Review of a minibinder against oxygen-insensitive NAD(P)H nitroreductase

The target was oxygen-insensitive NAD(P)H nitroreductase: MTLNDAVARRHTVKAFASGKSLPQEEIETLLNVLRNSPSSVNSQPWHFVVASTPEGREQIAQSTTGAFVYNGPKVLNASHVIALCMRTDLDDAHLQNVLAQEEQDGRFAKPEGKAGQDKSRRGYVDMHRYEQRDIPQWMEKQVYLALGGLLLGAAMLGIDATPMEGFDQRALDQALGLREKGFTSVVLVSLGYRSEEDFNAALPKSRLPREEIFTFV

The starting design was a 90-residue minibinder: MDRRERLYRVAREFDDFVDERDLDFREIIDELPDFDPSRYSGEDRDFLFSALISKYYRYGYYFDEDDKDEFFDYFGLSDDERDELRRYDR

All structures here were predicted, and every judgment of binding was computed from them rather than measured.

In round 1, the binder substitutions Arg4→His/Arg12→Glu/Tyr88→Thr lowered predicted affinity, so the starting design remained the template, the best design so far. In helix 1, His4 had only a hydrogen bond to target Glu131 where Arg4 had formed a salt bridge, and Glu12 replaced a salt bridge to target Asp126 with a like charge. In helix 5, Thr88 lost the tyrosine's contacts with target Pro136 and Gln137. Any of these losses could have contributed.

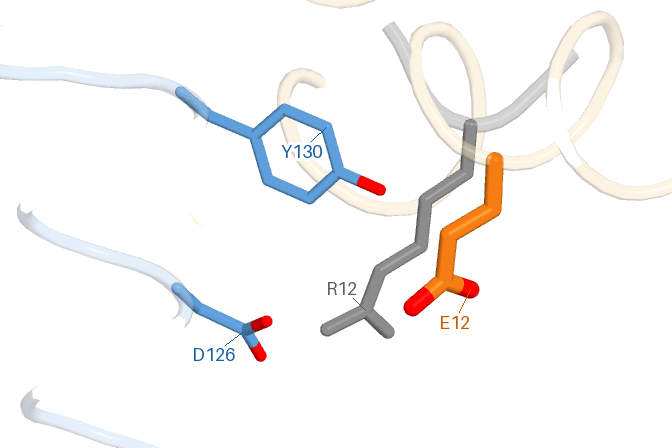
Binder Arg12→Glu near target Asp126 and Tyr130, with the old side chain gray, the new one orange and target residues blue. Dashes in these pictures mark polar contacts in a single prediction; the discussion ignores those that don't recur across predictions.

In round 2, the binder with Asp15→Leu/Asp46→Gln/Tyr88→Gln was predicted to fall far short of the template. It could not be placed reliably on the target, so its contacts were unknown. Binder Asp15 had hydrogen-bonded to target Tyr130, and binder Asp46 had formed a salt bridge with target Arg133. Leucine lacks the polar group for the first and glutamine the charge for the second, which may have compounded the loss of the ring at position 88.

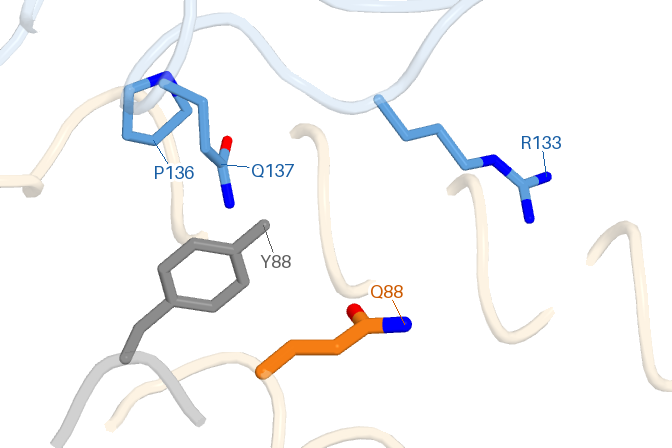
Binder Tyr88→Gln, laid onto the earlier design's pose, with target Arg133, Pro136 and Gln137.

Swapped into the template in round 3, Ala11→Ile/Tyr57→Leu/Tyr88→Val severely impaired modelled binding. No dependable complex emerged. In the template, Ala11 had rested against target Tyr130, while both replaced tyrosines had lain against target Pro136. Aromatic faces pair well with proline rings, so removing both plausibly weakened that patch, although isoleucine may also have crowded target Tyr130.

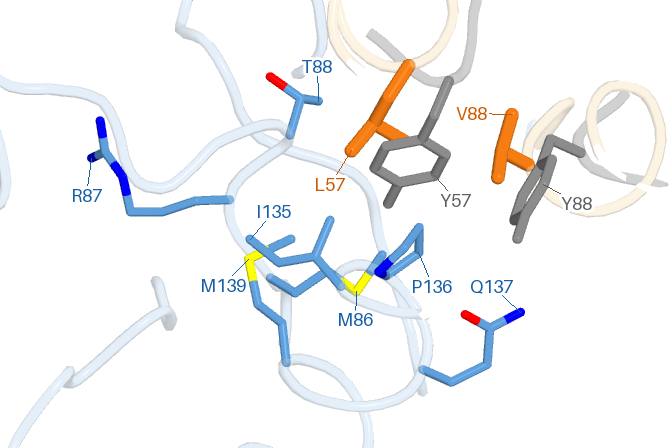
Binder Tyr57→Leu/Tyr88→Val with target residues including Thr88, Pro136 and Gln137.

The effect of Arg12→His/Asp15→Ile/Tyr57→Val in round 4 was a large drop in predicted affinity. The binder's position became uncertain, leaving only the old contacts as evidence. Binder Arg12 and Asp15 had both touched target Tyr130 while supplying a salt bridge to target Asp126 and a hydrogen bond to the tyrosine, respectively. The replacements probably gave up those bonds, and Val57 may have been too short to reach target Thr88 and Pro136.

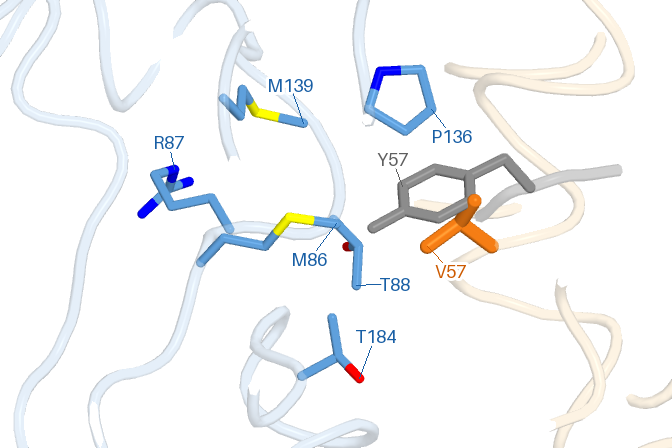
Binder Tyr57→Val with target residues including Met86, Thr88 and Pro136.

The round 5 binder, with Phe49→Gln/Ser54→Asp/Tyr57→Val, underperformed the template in the prediction. Its contacts could not be read with confidence. All three sites lay in helix 3, where Phe49 had only grazed target Arg133 and Ser54 had sat against target Arg129. An aspartate might seem suited to that arginine, but any benefit failed to rescue a combination that again removed the ring at binder position 57.

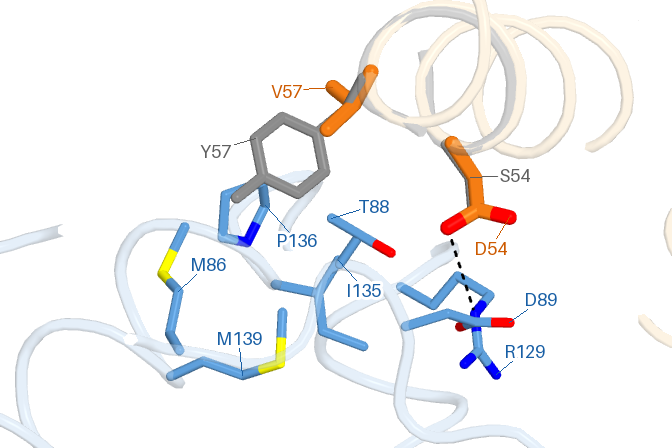
Binder Ser54→Asp/Tyr57→Val with target residues including Thr88, Asp89, Arg129 and Pro136.

Introduced alone in round 6, Tyr8→Phe left computed binding about the same and was not carried forward. Binder Tyr8 had touched target Asp126, Tyr130 and Glu131 and hydrogen-bonded to the glutamate. Phenylalanine kept the first two neighbours and exchanged target Glu131 for Met127. The hydroxyl therefore appeared dispensable, perhaps because the new nonpolar contact compensated for it.

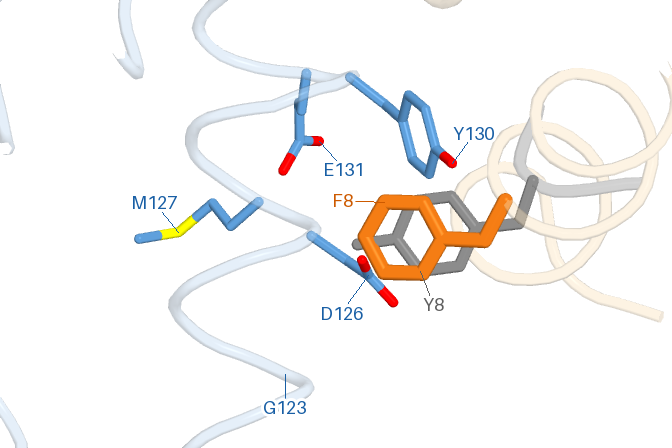
Binder Tyr8→Phe with target Gly123, Asp126, Met127, Tyr130 and Glu131.

In round 7, Ala11→Leu/Phe49→Glu/Ser54→Gln sharply lowered expected affinity. The prediction gave no trustworthy arrangement of the two chains. As in round 3, a bulky side chain replaced the binder alanine facing target Tyr130, which suggested limited room there. The longer glutamine opposite target Arg129 and the new charge at binder position 49 remained alternative explanations.

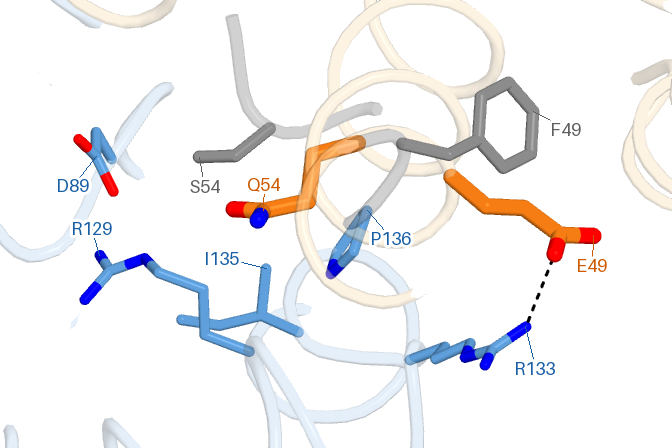
Binder Phe49→Glu/Ser54→Gln with target residues including Asp89, Arg129 and Arg133.

In round 8, the binder with Tyr62→Phe was predicted to outbind the template, and it became the new one. This helix 3 tyrosine had hydrogen-bonded to the backbone of target Arg179 and Glu180. Phenylalanine gave up those bonds but packed against both residues, where tyrosine had packed only against the arginine. A hydroxyl must shed water to bond at an interface, so its removal may have avoided that cost or let the ring sit better.

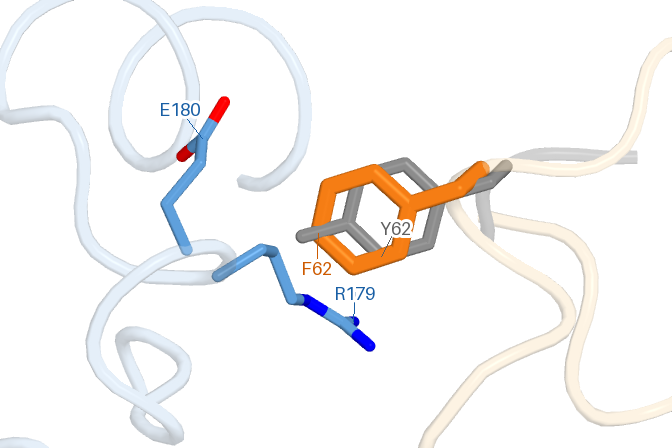
Binder Tyr62→Phe with target Arg179 and Glu180.

Placed in this template in round 9, Arg58→Tyr impaired predicted binding and was dropped. Binder Arg58 had touched target Thr88 and formed salt bridges with target Asp89 and Asp91. Tyrosine retained only the threonine contact, suggesting that this acidic patch preferred a positive partner. Elsewhere, binder Tyr88 traded its hydrogen bond with target Gln137 for one with the backbone of target Arg133.

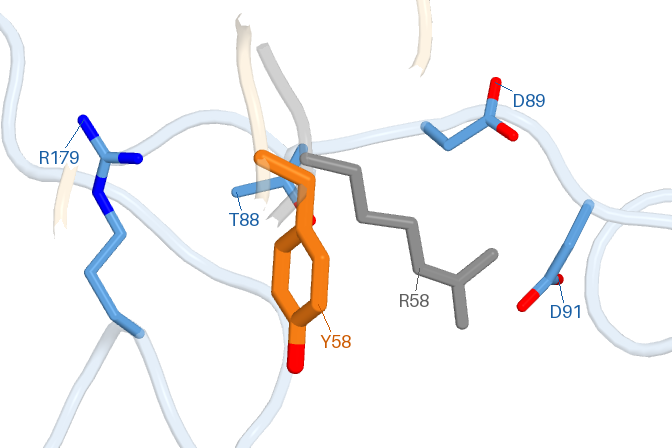
Binder Arg58→Tyr with target Thr88, Asp89, Asp91 and Arg179.

In round 10, Ser54→Asn/Tyr57→Phe/Tyr61→Phe raised modelled affinity, and all three substitutions entered the template. Binder Asn54 added a hydrogen bond to the backbone of target Arg129. Binder Phe57 kept target Thr88 and Pro136, gained Met86, and bonded through its own backbone to target Arg179. Binder Phe61 extended its packing beyond target Arg170 and Arg179 to Asp173 and Gln174. The less polar rings may have fitted better against the carbon portions of these side chains, but no single substitution could be credited.

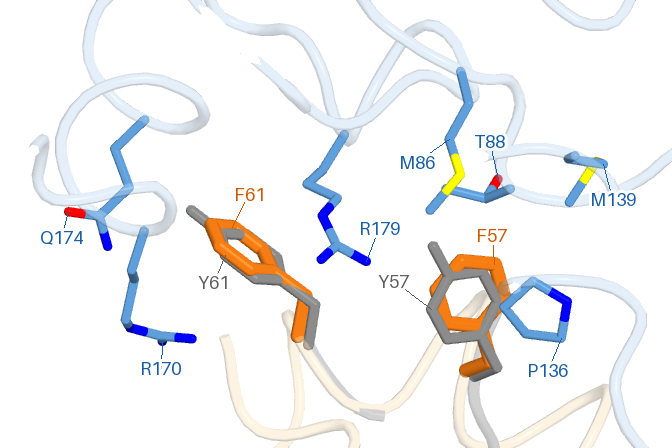
Binder Tyr57→Phe/Tyr61→Phe with target residues including Met86, Pro136, Arg170, Gln174 and Arg179.

With Arg12→Tyr/Arg58→Leu/Phe62→Asn, the round 11 binder fell far below the template in computed binding. Where it sat on the target was unresolved. The substitutions removed the binder's positive partners for target Asp126, Asp89 and Asp91, together with the ring against target Arg179 and Glu180. Weakening these separate patches at once probably left too little to orient the binder.

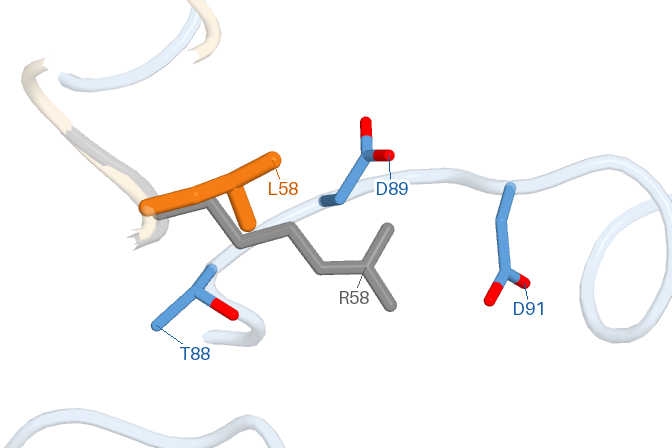
Binder Arg58→Leu with target Thr88, Asp89 and Asp91.

Swapped into the template in round 12, Asp2→Ser/Asp64→Ser/Asp89→Glu boosted predicted binding and was carried forward. None of these binder loop positions touched the target consistently before or after, so direct contacts did not explain the gain. Elsewhere, binder Tyr88 gained a hydrogen bond to the backbone of target Arg133, binder Arg90 shifted its packing from target Gln169 to Met86 and Thr184, and binder Arg4 lost its packing against target Glu131. An adjusted binder tail or the reduced negative charge might have helped.

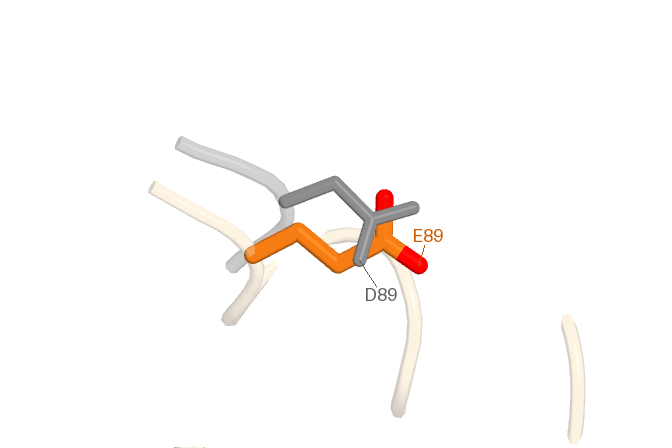
Binder Asp89→Glu, with no target residue close enough to be drawn.

In round 13, Tyr59→Phe kept expected affinity essentially unchanged, and the template retained its tyrosine. Although this position belonged to helix 3, neither ring made lasting contact with the target. Binder Asp19 came near the like-charged target Asp89 without an evident net cost. Removing a hydroxyl thus seemed to offer nothing at a site that did not engage the target.

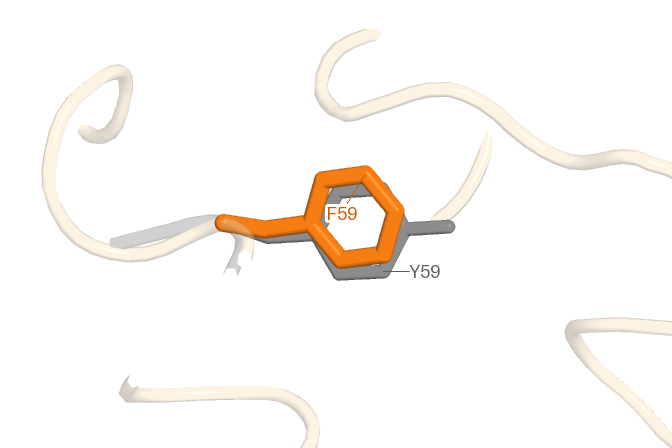
Binder Tyr59→Phe, with no target residue near enough to appear.

In round 14, the binder with Ser50→Ala/Asn54→Glu/Phe62→Ala trailed the template by a wide predicted margin. Binder Ala50 still touched target Tyr130 but lost the serine's hydrogen bonds to that residue's backbone and to target Arg133. Binder Glu54 lost the bond to the backbone of target Arg129 and brought a negative charge near target Asp89. Binder Ala62 no longer held any contact, and Phe61 stopped packing against target Arg170. Each substitution offered a plausible cause.

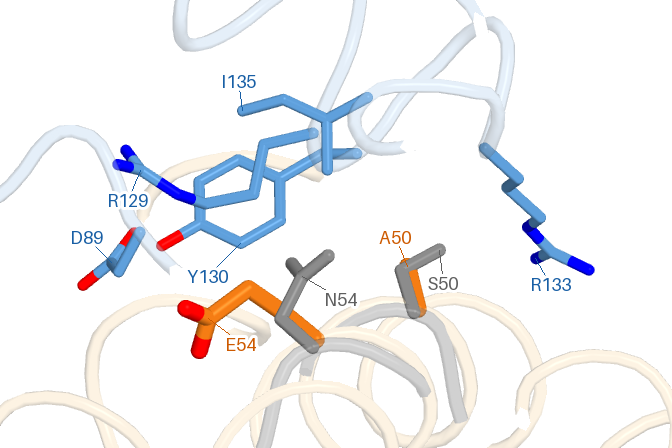
Binder Ser50→Ala/Asn54→Glu with target residues including Asp89, Arg129, Tyr130 and Arg133.

Applied to the template in round 15, Ala11→Gln/Phe57→Tyr/Phe62→Val greatly weakened computed binding. The complex was too uncertain to interpret. Tyrosine at binder position 57 had been compatible with earlier templates, which cast more suspicion on the larger residue facing target Tyr130 and the lost ring beside target Arg179 and Glu180. Neither was tested separately.

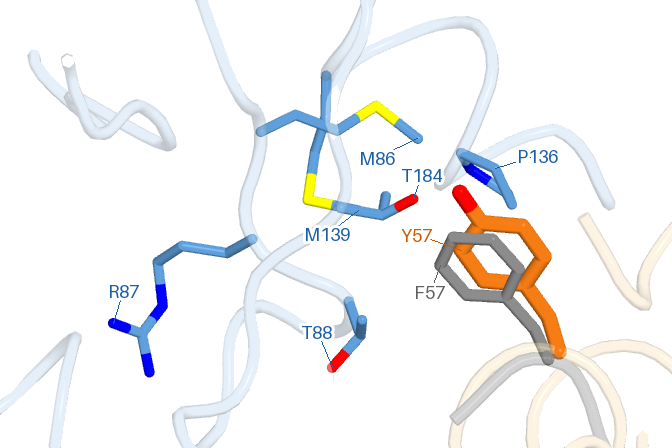
Binder Phe57→Tyr with target residues including Met86, Thr88 and Pro136.

The result of Phe25→His/Tyr74→His/Tyr88→Arg in round 16 was lower predicted affinity. Binder Phe25 had only brushed target Glu180, Tyr74 had made no persistent contact, and neither histidine engaged the target. Binder Arg88 preserved the hydrogen bond to the backbone of target Arg133 but lost the packing against Pro136, while binder Arg90 ceased packing against target Thr184. The missing ring at position 88 was the most direct explanation, though the histidines could have affected the binder's fold.

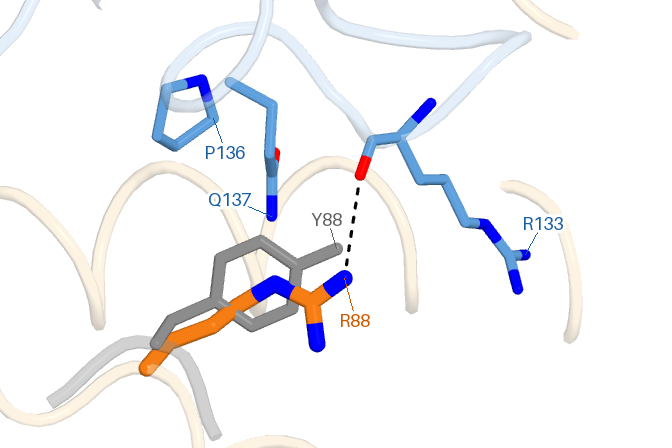
Binder Tyr88→Arg with target Arg133, Pro136 and Gln137.

In round 17, the binder with Arg12→Glu/Phe61→Tyr/Arg90→Val was predicted to bind far less well than the template. Binder Glu12 lost hold of target Asp126 and Tyr130, and Tyr61 gave up target Asp173 and Gln174. Binder Val90 touched target Gln169 and Arg170 but made none of the arginine's hydrogen bonds to those residues or to target Thr184 and Ser185. The decline probably reflected several of these losses.

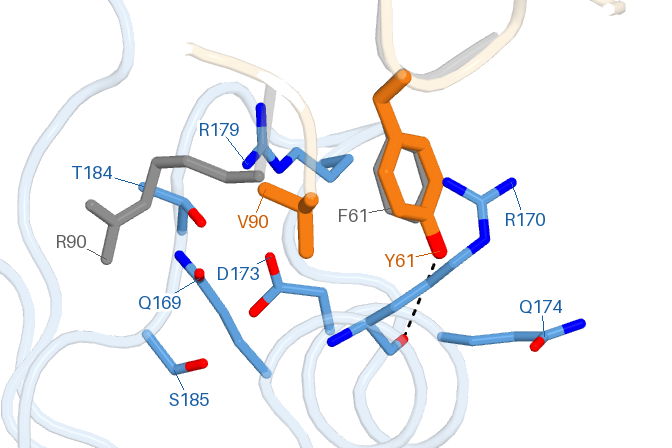
Binder Phe61→Tyr/Arg90→Val with target residues including Gln169, Arg170, Asp173, Gln174, Thr184 and Ser185.

The best design overall was the template from round 12, with far better predicted binding than the start. It carried Asp2→Ser/Ser54→Asn/Tyr57→Phe/Tyr61→Phe/Tyr62→Phe/Asp64→Ser/Asp89→Glu, and its interface was modelled with confidence.

Its sequence was: MSRRERLYRVAREFDDFVDERDLDFREIIDELPDFDPSRYSGEDRDFLFSALINKYFRYGFFFSEDDKDEFFDYFGLSDDERDELRRYER

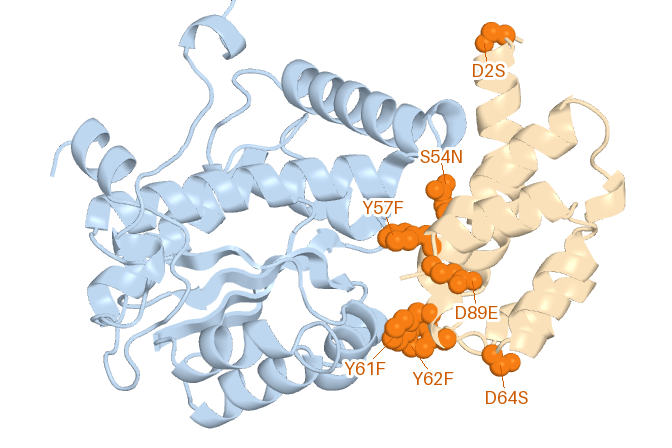
The whole final complex, with the target pale blue, the binder pale orange and side chains that differ from the start as orange spheres.

On binder helix 1, the predictions favored a close fit around target Tyr130, built from Leu7, an aromatic residue at 8, a small Ala11, Arg12 and a hydrogen-bonding Asp15. Binder Arg4 and Arg12 supplied positive partners for target Glu131 and Asp126. On helix 3, Asp46, Ser50 and Ile53 met target Arg133 with charge, hydrogen bonding and packing, while neutral Asn54 bonded to the backbone of target Arg129.

Farther along that helix, the predictions favored phenylalanine at 57, 61 and 62, facing target Met86, Thr88 and Pro136 and the stretch from Arg170 to Glu180. Only the gain at 62 was isolated. Arginine was preferred to tyrosine at binder position 58, although its salt bridges were absent from the final model. At the binder's end, Tyr88 provided a ring for target Pro136, and Arg90 provided hydrogen bonds around target Gln169 and Thr184.

The predictions disfavored designs that enlarged binder position 11, put an acid at 12 or 54, removed the rings at 57, 62 or 88, or gave up the polar interactions at 12, 15, 46, 50 or 90. All of those cautions came from combined substitutions, so they applied more firmly to the combinations than to any one position.